A protein surface that mixes charged side chains with greasy ones poses an awkward problem: a binder has to cover the nonpolar parts while compensating any polar group it takes away from water. The site here was such a surface, on a PAS domain-containing protein from Alphaproteobacteria, and the binder was a 70-residue miniprotein. All structures and binding outcomes were computational estimates, and none was measured.

The target sequence: MSNGDKNSTDTILDGSELTHPEHRALFEHWMAHRRGDLVPLRSSFDPLAFHRSMPRMAIIERGGSADSPSFRYRLAGTEIVRRAGRDPTGMTFEELYEGTYLETANRTYREVMASGQAHFSHRIYPTGKDAGYLYYDRLILPYSSNGSEVDQFVLLIVVIEQDAPKQQAGSFSFFGRKRNA

The starting binder: MKYIKLKVYIDDDNYLYISDSEDVELDEDKKFTPDKKVFEKLVKKIKKRLNGRKAVVEMKSDNIYLYIEQ

Co-folded model of the target and the binder:
């Protein structure tokens, strides 16, 4: 439980931890559209302004209730799809993930929903064969579709380093993939 | 000619999504097969962002592609 988890994440308040320009730009846009202490409206996110980042972005939406949320992908950029090995659009976390990854994903989005704050993590995943690793940073930004509930989430990943085989192998387990049945 | 090629989607709530973005350079004699009906649906959402640039919308294999001239 208390083992050092490199995937542990911090609520961020002012963006000082964001080193990549794309993360800074997205965070600054999100901050500029906050409504006092309330998260920005989903309509304030401008995908055309961030079109170069969109392949590495996804949009998550909360279904269900705040007390019993069901998180699902609303959109996944093509690089997210390529790295995951499938298109998660329309699927819930329960349909996509299992085990500890599912539990962590649900906990993370519940925490972002409850805090209404940006969430940033340094992530390291084994890529499977050949003991390779993927190093990436992930920013999650909460939004509201209706002005009062935190029910939309915009994420952006930035790959920092990939320790992969010389030839590309397309079977990385980027999102804790459920076993195919 | 240089373009930004965007893969776009408009959902039932009229939010615009972009799932892919690519800088492309096309031959000067490239012939588009534009879809004017889809462009008319998009125009209200994108014309401020076009900033006067020319744009073409094409449908291909059930995907919507928006090309913005650079």
């Amino acid at each position: 439980m208390s083992n050092g988890d490199k995937n542990s994440t911090d609520t961020i308040l002012d963006g000082s931890e964001l080193t990549h320009p794309e993360h800074r730009a997205l965070f600054e846009h999100w901050m500029a559209h906050r409504r006092g202490d309330l998260v920005p409206l989903r309509s304030s996110f401008d995908p055309l302004a961030f079109h170069r980042s969109m392949p590495r972005m996804a949009i998550i939406e909360r279904g269900g209730s705040a007390d019993s949320p069901s998180f699902r992908y609303r959109l996944a950029g093509t690089e997210i799809v390529r790295r995951a090995g499938r298109d998660p659009t329309g699927m819930t976390f329960e349909e996509l993930y299992e085990g500890t990854y599912l539990e962590t994903a649900n906990r993370t989005y519940r925490e972002v929903m409850a805090s209404g704050q940006a969430h940033f993590s340094h992530r390291i995943y084994p890529t499977g064969k050949d003991a390779g690793y993927l190093y990436y940073d992930r920013l999650i930004l909460p939004y509201s579709s209706n002005g009062s509930e935190v029910d939309q989430f915009v994420l952006l990943i930035v790959v920092i380093e990939q320790d992969a085989p010389k030839q590309q192998a397309g079977s990385f387990s980027f999102f804790g993939r459920k076993r195919n049945a | 000619m240089k373009y930004i090629k965007l893969k776009v989607y408009i959902d039932d709530d009229n939010y615009l999504y972009i799932s892919d973005s690519e800088d492309v350079e096309l031959d000067e004699d490239k012939k588009f097969t534009p879809d004017k009906k889809v462009f008319e649906k998009l125009v209200k959402k994108i014309k401020k962002r076009l900033n006067g640039r020319k744009a073409v919308v094409e449908m291909k294999s059930d995907n919507i592609y928006l090309y913005i001239e650079q």

In the starting model, the binder's second strand lay across the site, from the target's R42 and R74, past P47, L48 and T78, to H51 and R52. The binder's first strand and helix added contacts alongside. Each trial was made from, and compared with, the best design so far.

## Trial 1: D11N and D23A

D11N and D23A were assessed together, and the predicted verdict was a large loss. The binder's D11, on the first strand, had formed a salt bridge with the target's R74, and D23, on the second, had formed one with R52. Neither replacement carried a charge, and no reliable bound arrangement emerged. Losing the bridges was a likely cause, though their shares could not be separated.

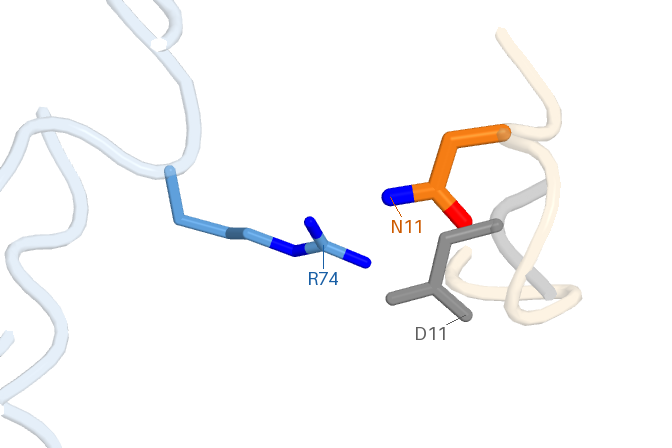
D11N beside the target's R74, with the old side chain gray, the new one orange and target residues blue. These views use one predicted model apiece and draw its polar contacts as dashes; the text goes by what most predictions agree on, which may be fewer bonds.

## Trial 2: Y15Q and I18V

The predicted outcome of Y15Q and I18V was essentially no change. On the binder's second strand, glutamine only grazed the target's R42 and S43, where tyrosine had rested against them. The shorter valine kept the target's P47 and M54 but lost L48. Some trimming here seemed tolerable, but the starting design stayed in place.

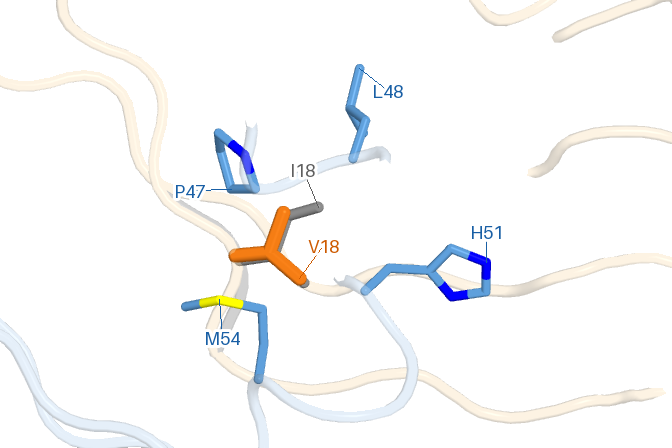
I18V with the target's P47, L48, H51 and M54.

## Trial 3: L16I and I68Q

When L16I and I68Q were introduced, predicted binding weakened sharply. The binder's L16 had rested on the target's P47, while I68, on the fourth strand, had only brushed L48. The variant could not be placed with confidence. Altered branching at 16 or a polar group at 68 might have disturbed the binder's own packing, but the contacts did not settle it.

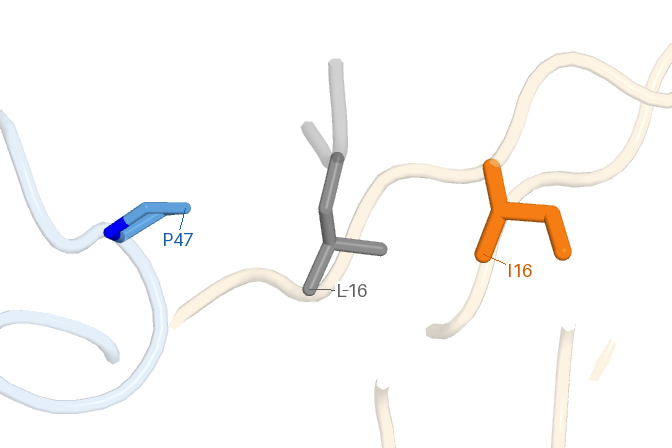
L16I near the target's P47, with the variant laid onto the earlier design's pose.

## Trial 4: S19R

S19R yielded a binder predicted to hold the target more tightly. The binder's serine had offered just a backbone-to-backbone hydrogen bond with the target's T78. Arginine kept it and added another bond to T78, packing against L75, a hydrogen bond to the backbone of A76 and a salt bridge with D87. Its long stem and charged tip apparently suited both the greasy and polar neighbours. The binder's Y9 and I18 also gained contacts, and S19R was carried forward.

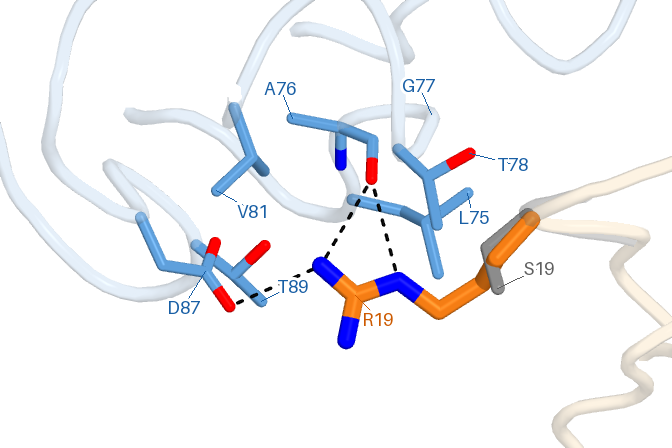
S19R among the target's L75, A76, T78 and D87.

## Trial 5: D20E and R49M

With D20E and R49M in place, the target was predicted to be engaged less well than by the best design so far. The binder's longer E20 still touched the target's T78 but lost aspartate's hydrogen bond to it. On the binder's helix, M49 still lay against the target's D46 and L48, without arginine's salt bridge to D46. Packing alone apparently could not replace one or both polar interactions.

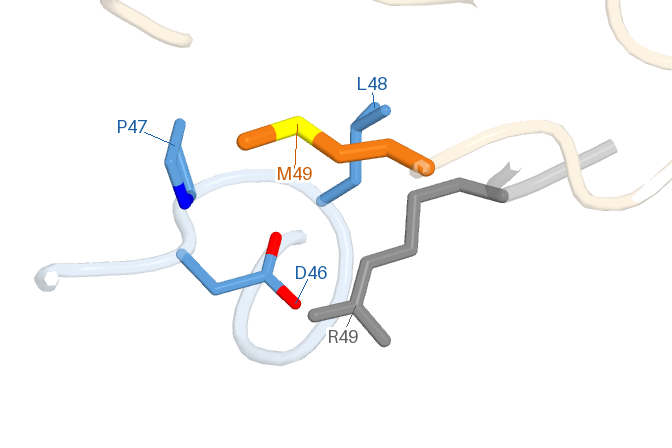
R49M beside the target's D46, P47 and L48.

## Trial 6: Y9S

Y9S was assessed alone, and the predicted verdict was neutral. The tyrosine on the binder's first strand had leaned on the target's L75, which serine scarcely reached, and the binder's D11 gained packing against R74. The ring appeared dispensable, but the substitution was not kept.

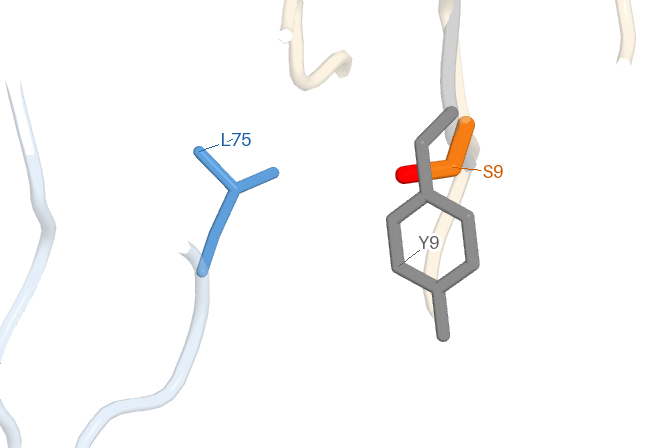
Y9S next to the target's L75.

## Trial 7: Y9S and Y17N

The predicted outcome of Y9S with Y17N was an improvement. The binder's Y17 had touched the target's R42, I59, R74 and L75 and hydrogen-bonded to R74. Asparagine retained only L75, and S9 made no lasting contact. Since Y9S alone had been neutral, the gain pointed to Y17N or to the pairing. The shrinking contacts did not explain it, although a bulky ring might have crowded the target's arginines. Both substitutions were carried forward.

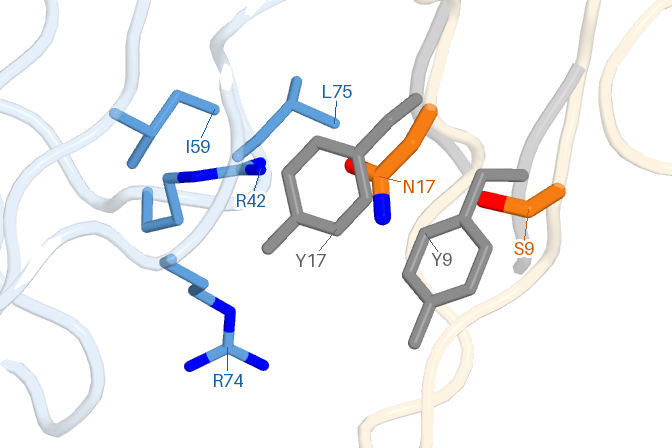
Y17N and Y9S with the target's R42, I59, R74 and L75.

## Trial 8: L6F and R19H

When L6F and R19H were introduced, predicted binding fell steeply. On the binder's first strand, phenylalanine added the target's L48 to leucine's contact with H51. Histidine at 19 kept L75 and the backbone pairing with T78, but lost the other T78 bond, the A76 bond and the D87 salt bridge. A shorter, mostly uncharged side chain was plausibly a poor stand-in for arginine, though L6F could have contributed.

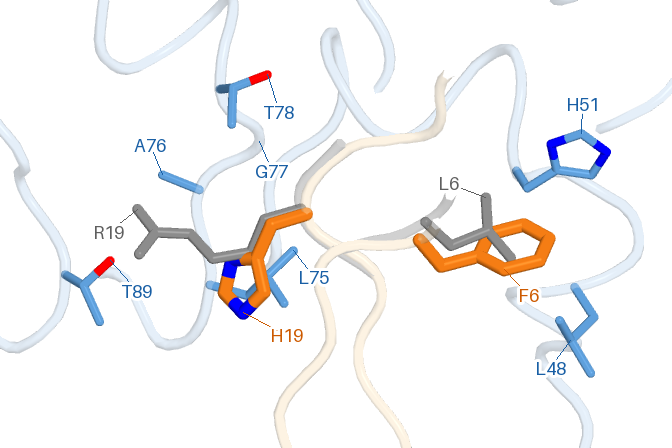
R19H and L6F with the target's L48, H51, L75, A76 and T78.

## Trial 9: D11E and D23E

D11E and D23E yielded a looser binder in the prediction, despite preserving both charges. The binder's E23 still paired with the target's R52, but E11 lost its bridge to R74. So did the binder's D13, while D12 took one up. The extra methylene at 11 may have rearranged this acidic stretch, although a cost at 23 could not be excluded.

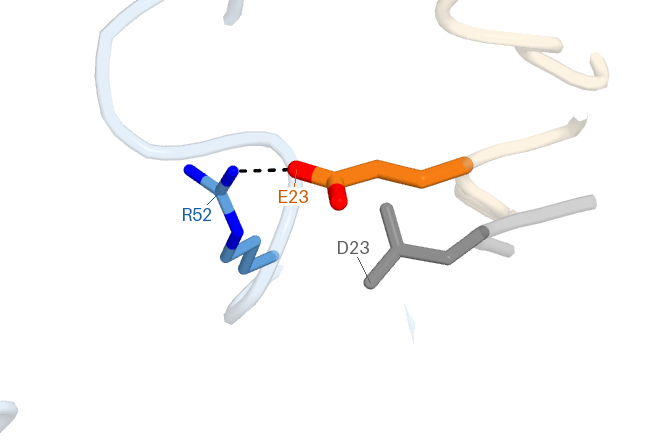
D23E facing the target's R52.

## Trial 10: Y15D

With Y15D in place, predicted engagement was worse than for the best design so far. The binder's tyrosine had covered the target's R42, S43 and R74, whereas aspartate hardly reached R74 and formed no salt bridge. Glutamine had been tolerated in an earlier pair despite little contact, so the cost may have come from adding a short, unpaired acid near the binder's other aspartates.

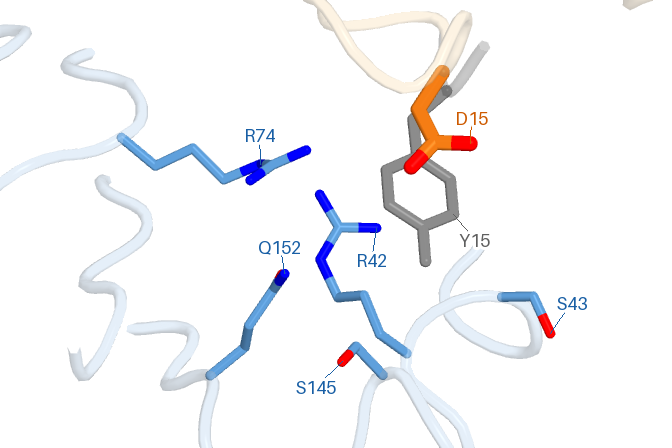
Y15D near the target's R42, S43 and R74.

## Trial 11: L6V and R19K

L6V and R19K were assessed together, and the predicted verdict was a heavy loss. The binder's V6 still touched the target's H51. Lysine kept most of arginine's interactions, including the D87 salt bridge, but missed the backbone of A76. Packing by the binder's L16, I18 and S21 also thinned. Arginine's broader hydrogen-bonding head may have mattered, but so may the smaller side chain at 6.

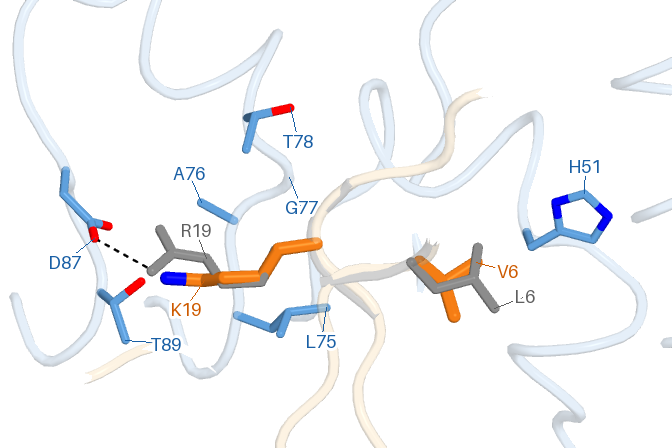
R19K and L6V with the target's H51, L75, A76, T78 and D87.

## Trial 12: Y15L and L16V

The outcome of Y15L and L16V for predicted engagement was little change. The binder's L15 kept the target's R42 and S43 but lost R74, and V16 lost L48 and only skimmed P47. New contacts perhaps compensated, including a salt bridge from the binder's D11 to the target's R42 and a hydrogen bond from D13 to Q152. Neither substitution was kept.

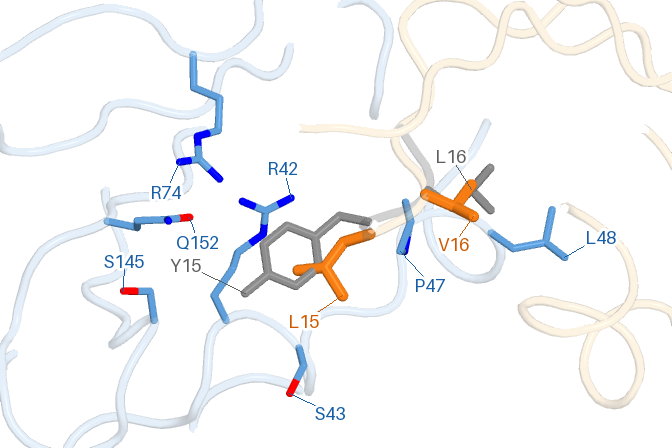
Y15L and L16V with the target's R42, S43, P47, L48 and R74.

## Trial 13: R19S

When R19S was introduced, predicted binding weakened. Restoring the binder's serine left only the backbone pairing with the target's T78, removing the links to L75, A76 and D87. This reversal isolated arginine's contribution. The drop was also milder than in trials 8 and 11, suggesting that the changes at 6, or a poor fit of histidine and lysine, had cost something extra.

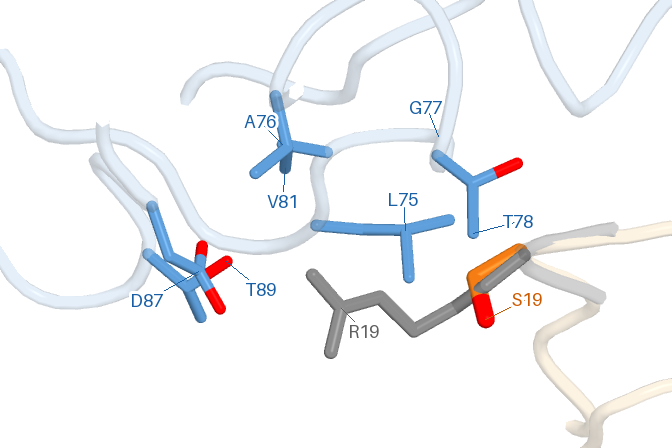
R19S among the target's L75, A76, T78 and D87.

## Trial 14: Y15F and D23M

Y15F and D23M yielded a binder expected to grip more loosely. Without the hydroxyl, the binder's F15 kept the target's R42 and S43 but lost R74. Methionine at 23 gave up the salt bridge and made only glancing contact with the target's R52. Because L15 had lost the same R74 contact in a neutral pair, the missing bridge was the likelier cause.

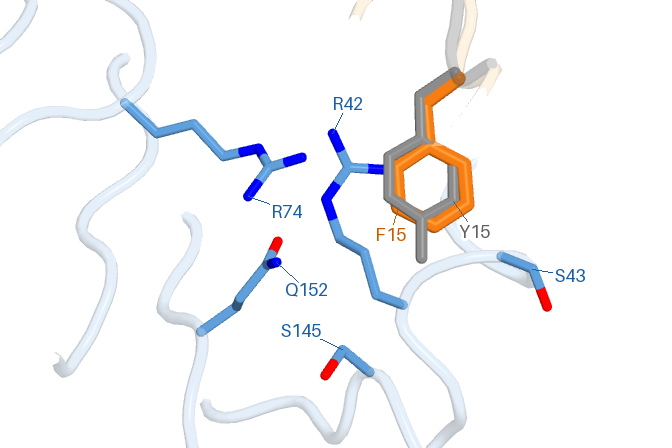
Y15F near the target's R42, S43 and R74.

## Trial 15: M1G and I46V

With M1G and I46V in place, the target was predicted to be engaged about as well as by the best design so far. The binder's first residue had no persistent target contact in either form. On its helix, valine met the target's L48 as isoleucine had, so the lost carbon apparently mattered little. The pair was not carried forward.

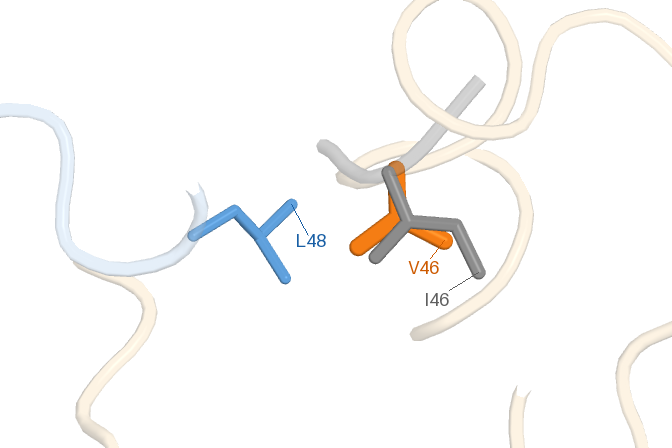
I46V against the target's L48.

## Trial 16: D23S

D23S was assessed alone, and the predicted verdict was a loss. The binder's aspartate had paired with the target's R52, while the neutral serine made no stable contact. With nothing else substituted, this was the clearest evidence for that salt bridge, and it agreed with the alanine and methionine variants.

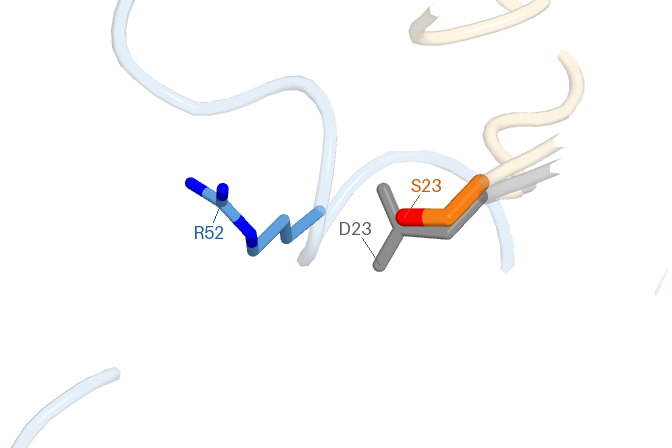
D23S opposite the target's R52.

## Trial 17: L16R and R49F

The predicted outcome of L16R and R49F was a large loss. The binder's L16 had covered the target's P47 and L48, but arginine lost L48 and only brushed P47. Phenylalanine at 49 touched the target's L48 and H51 but surrendered the D46 salt bridge. Either mismatch could have been responsible: a charge beside a greasy patch, or a ring where an acid needed a partner.

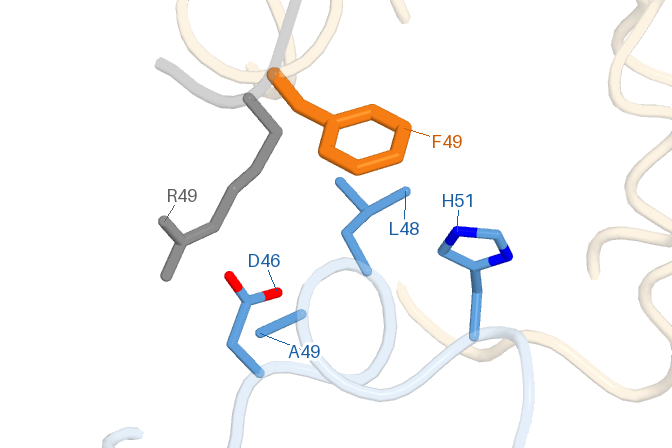
R49F with the target's D46, L48, A49 and H51.

## Trial 18: T33S and V56K

When T33S and V56K were introduced, predicted binding improved. Neither binder position, 33 in a loop or 56 on the third strand, held a steady target contact before or after. The binder's I18 even lost the target's H51, and S21 lost P55. The contacts did not explain the gain, and both substitutions were carried forward.

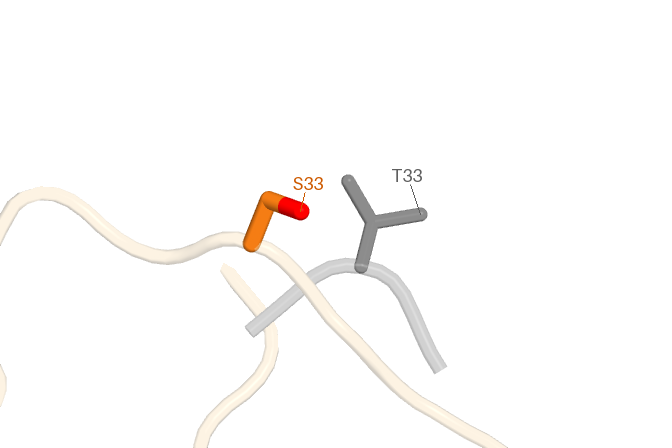
T33S, with the old binder laid onto the new pose and no target residue close enough to draw.

## The resulting design

The best design overall carried Y9S, Y17N, S19R, T33S and V56K. It had a confidently modelled interface and was predicted to bind far better than the start.

Its sequence: MKYIKLKVSIDDDNYLNIRDSEDVELDEDKKFSPDKKVFEKLVKKIKKRLNGRKAKVEMKSDNIYLYIEQ

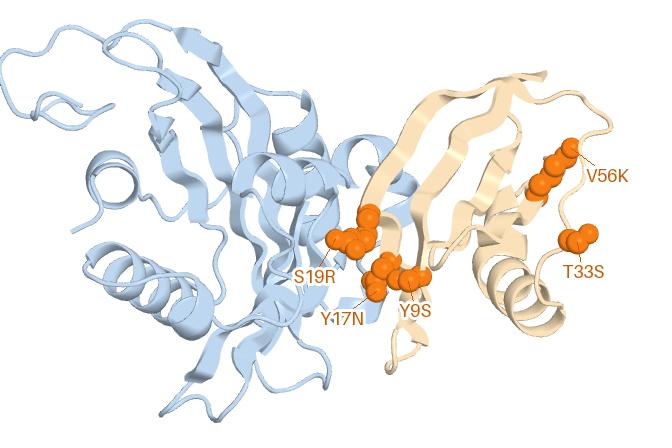
The final complex, with the target pale blue, the binder pale orange and side chains that differ from the start as orange spheres.

The predictions favored a binder strand paired with the target's T78 backbone and secured by well-placed charges. The firmest preferences were arginine at binder position 19, reaching the target's L75, A76 and D87, and aspartate at 23, facing R52. Paired substitutions gave less direct support for the binder's D11 against the target's R74, D20 against T78 and R49 against D46.

Between those charges, the favored design laid nonpolar L16, I18 and I46 on the target's P47, L48 and M54 patch, with I4 and L6 on H51. Valine was tolerated at 16, 18 and 46 in the pairs tried. Position 15 accepted several uncharged side chains. At 17, with serine at 9, the predictions preferred asparagine to tyrosine, and in the final model it hydrogen-bonded to the target's R42.

The predictions argued against removing the binder's paired charges or putting aspartate at 15. More tentatively, they disfavored arginine at 16, changes to L6, and the assumption that lysine could replace arginine, or glutamate aspartate, merely because the charge matched.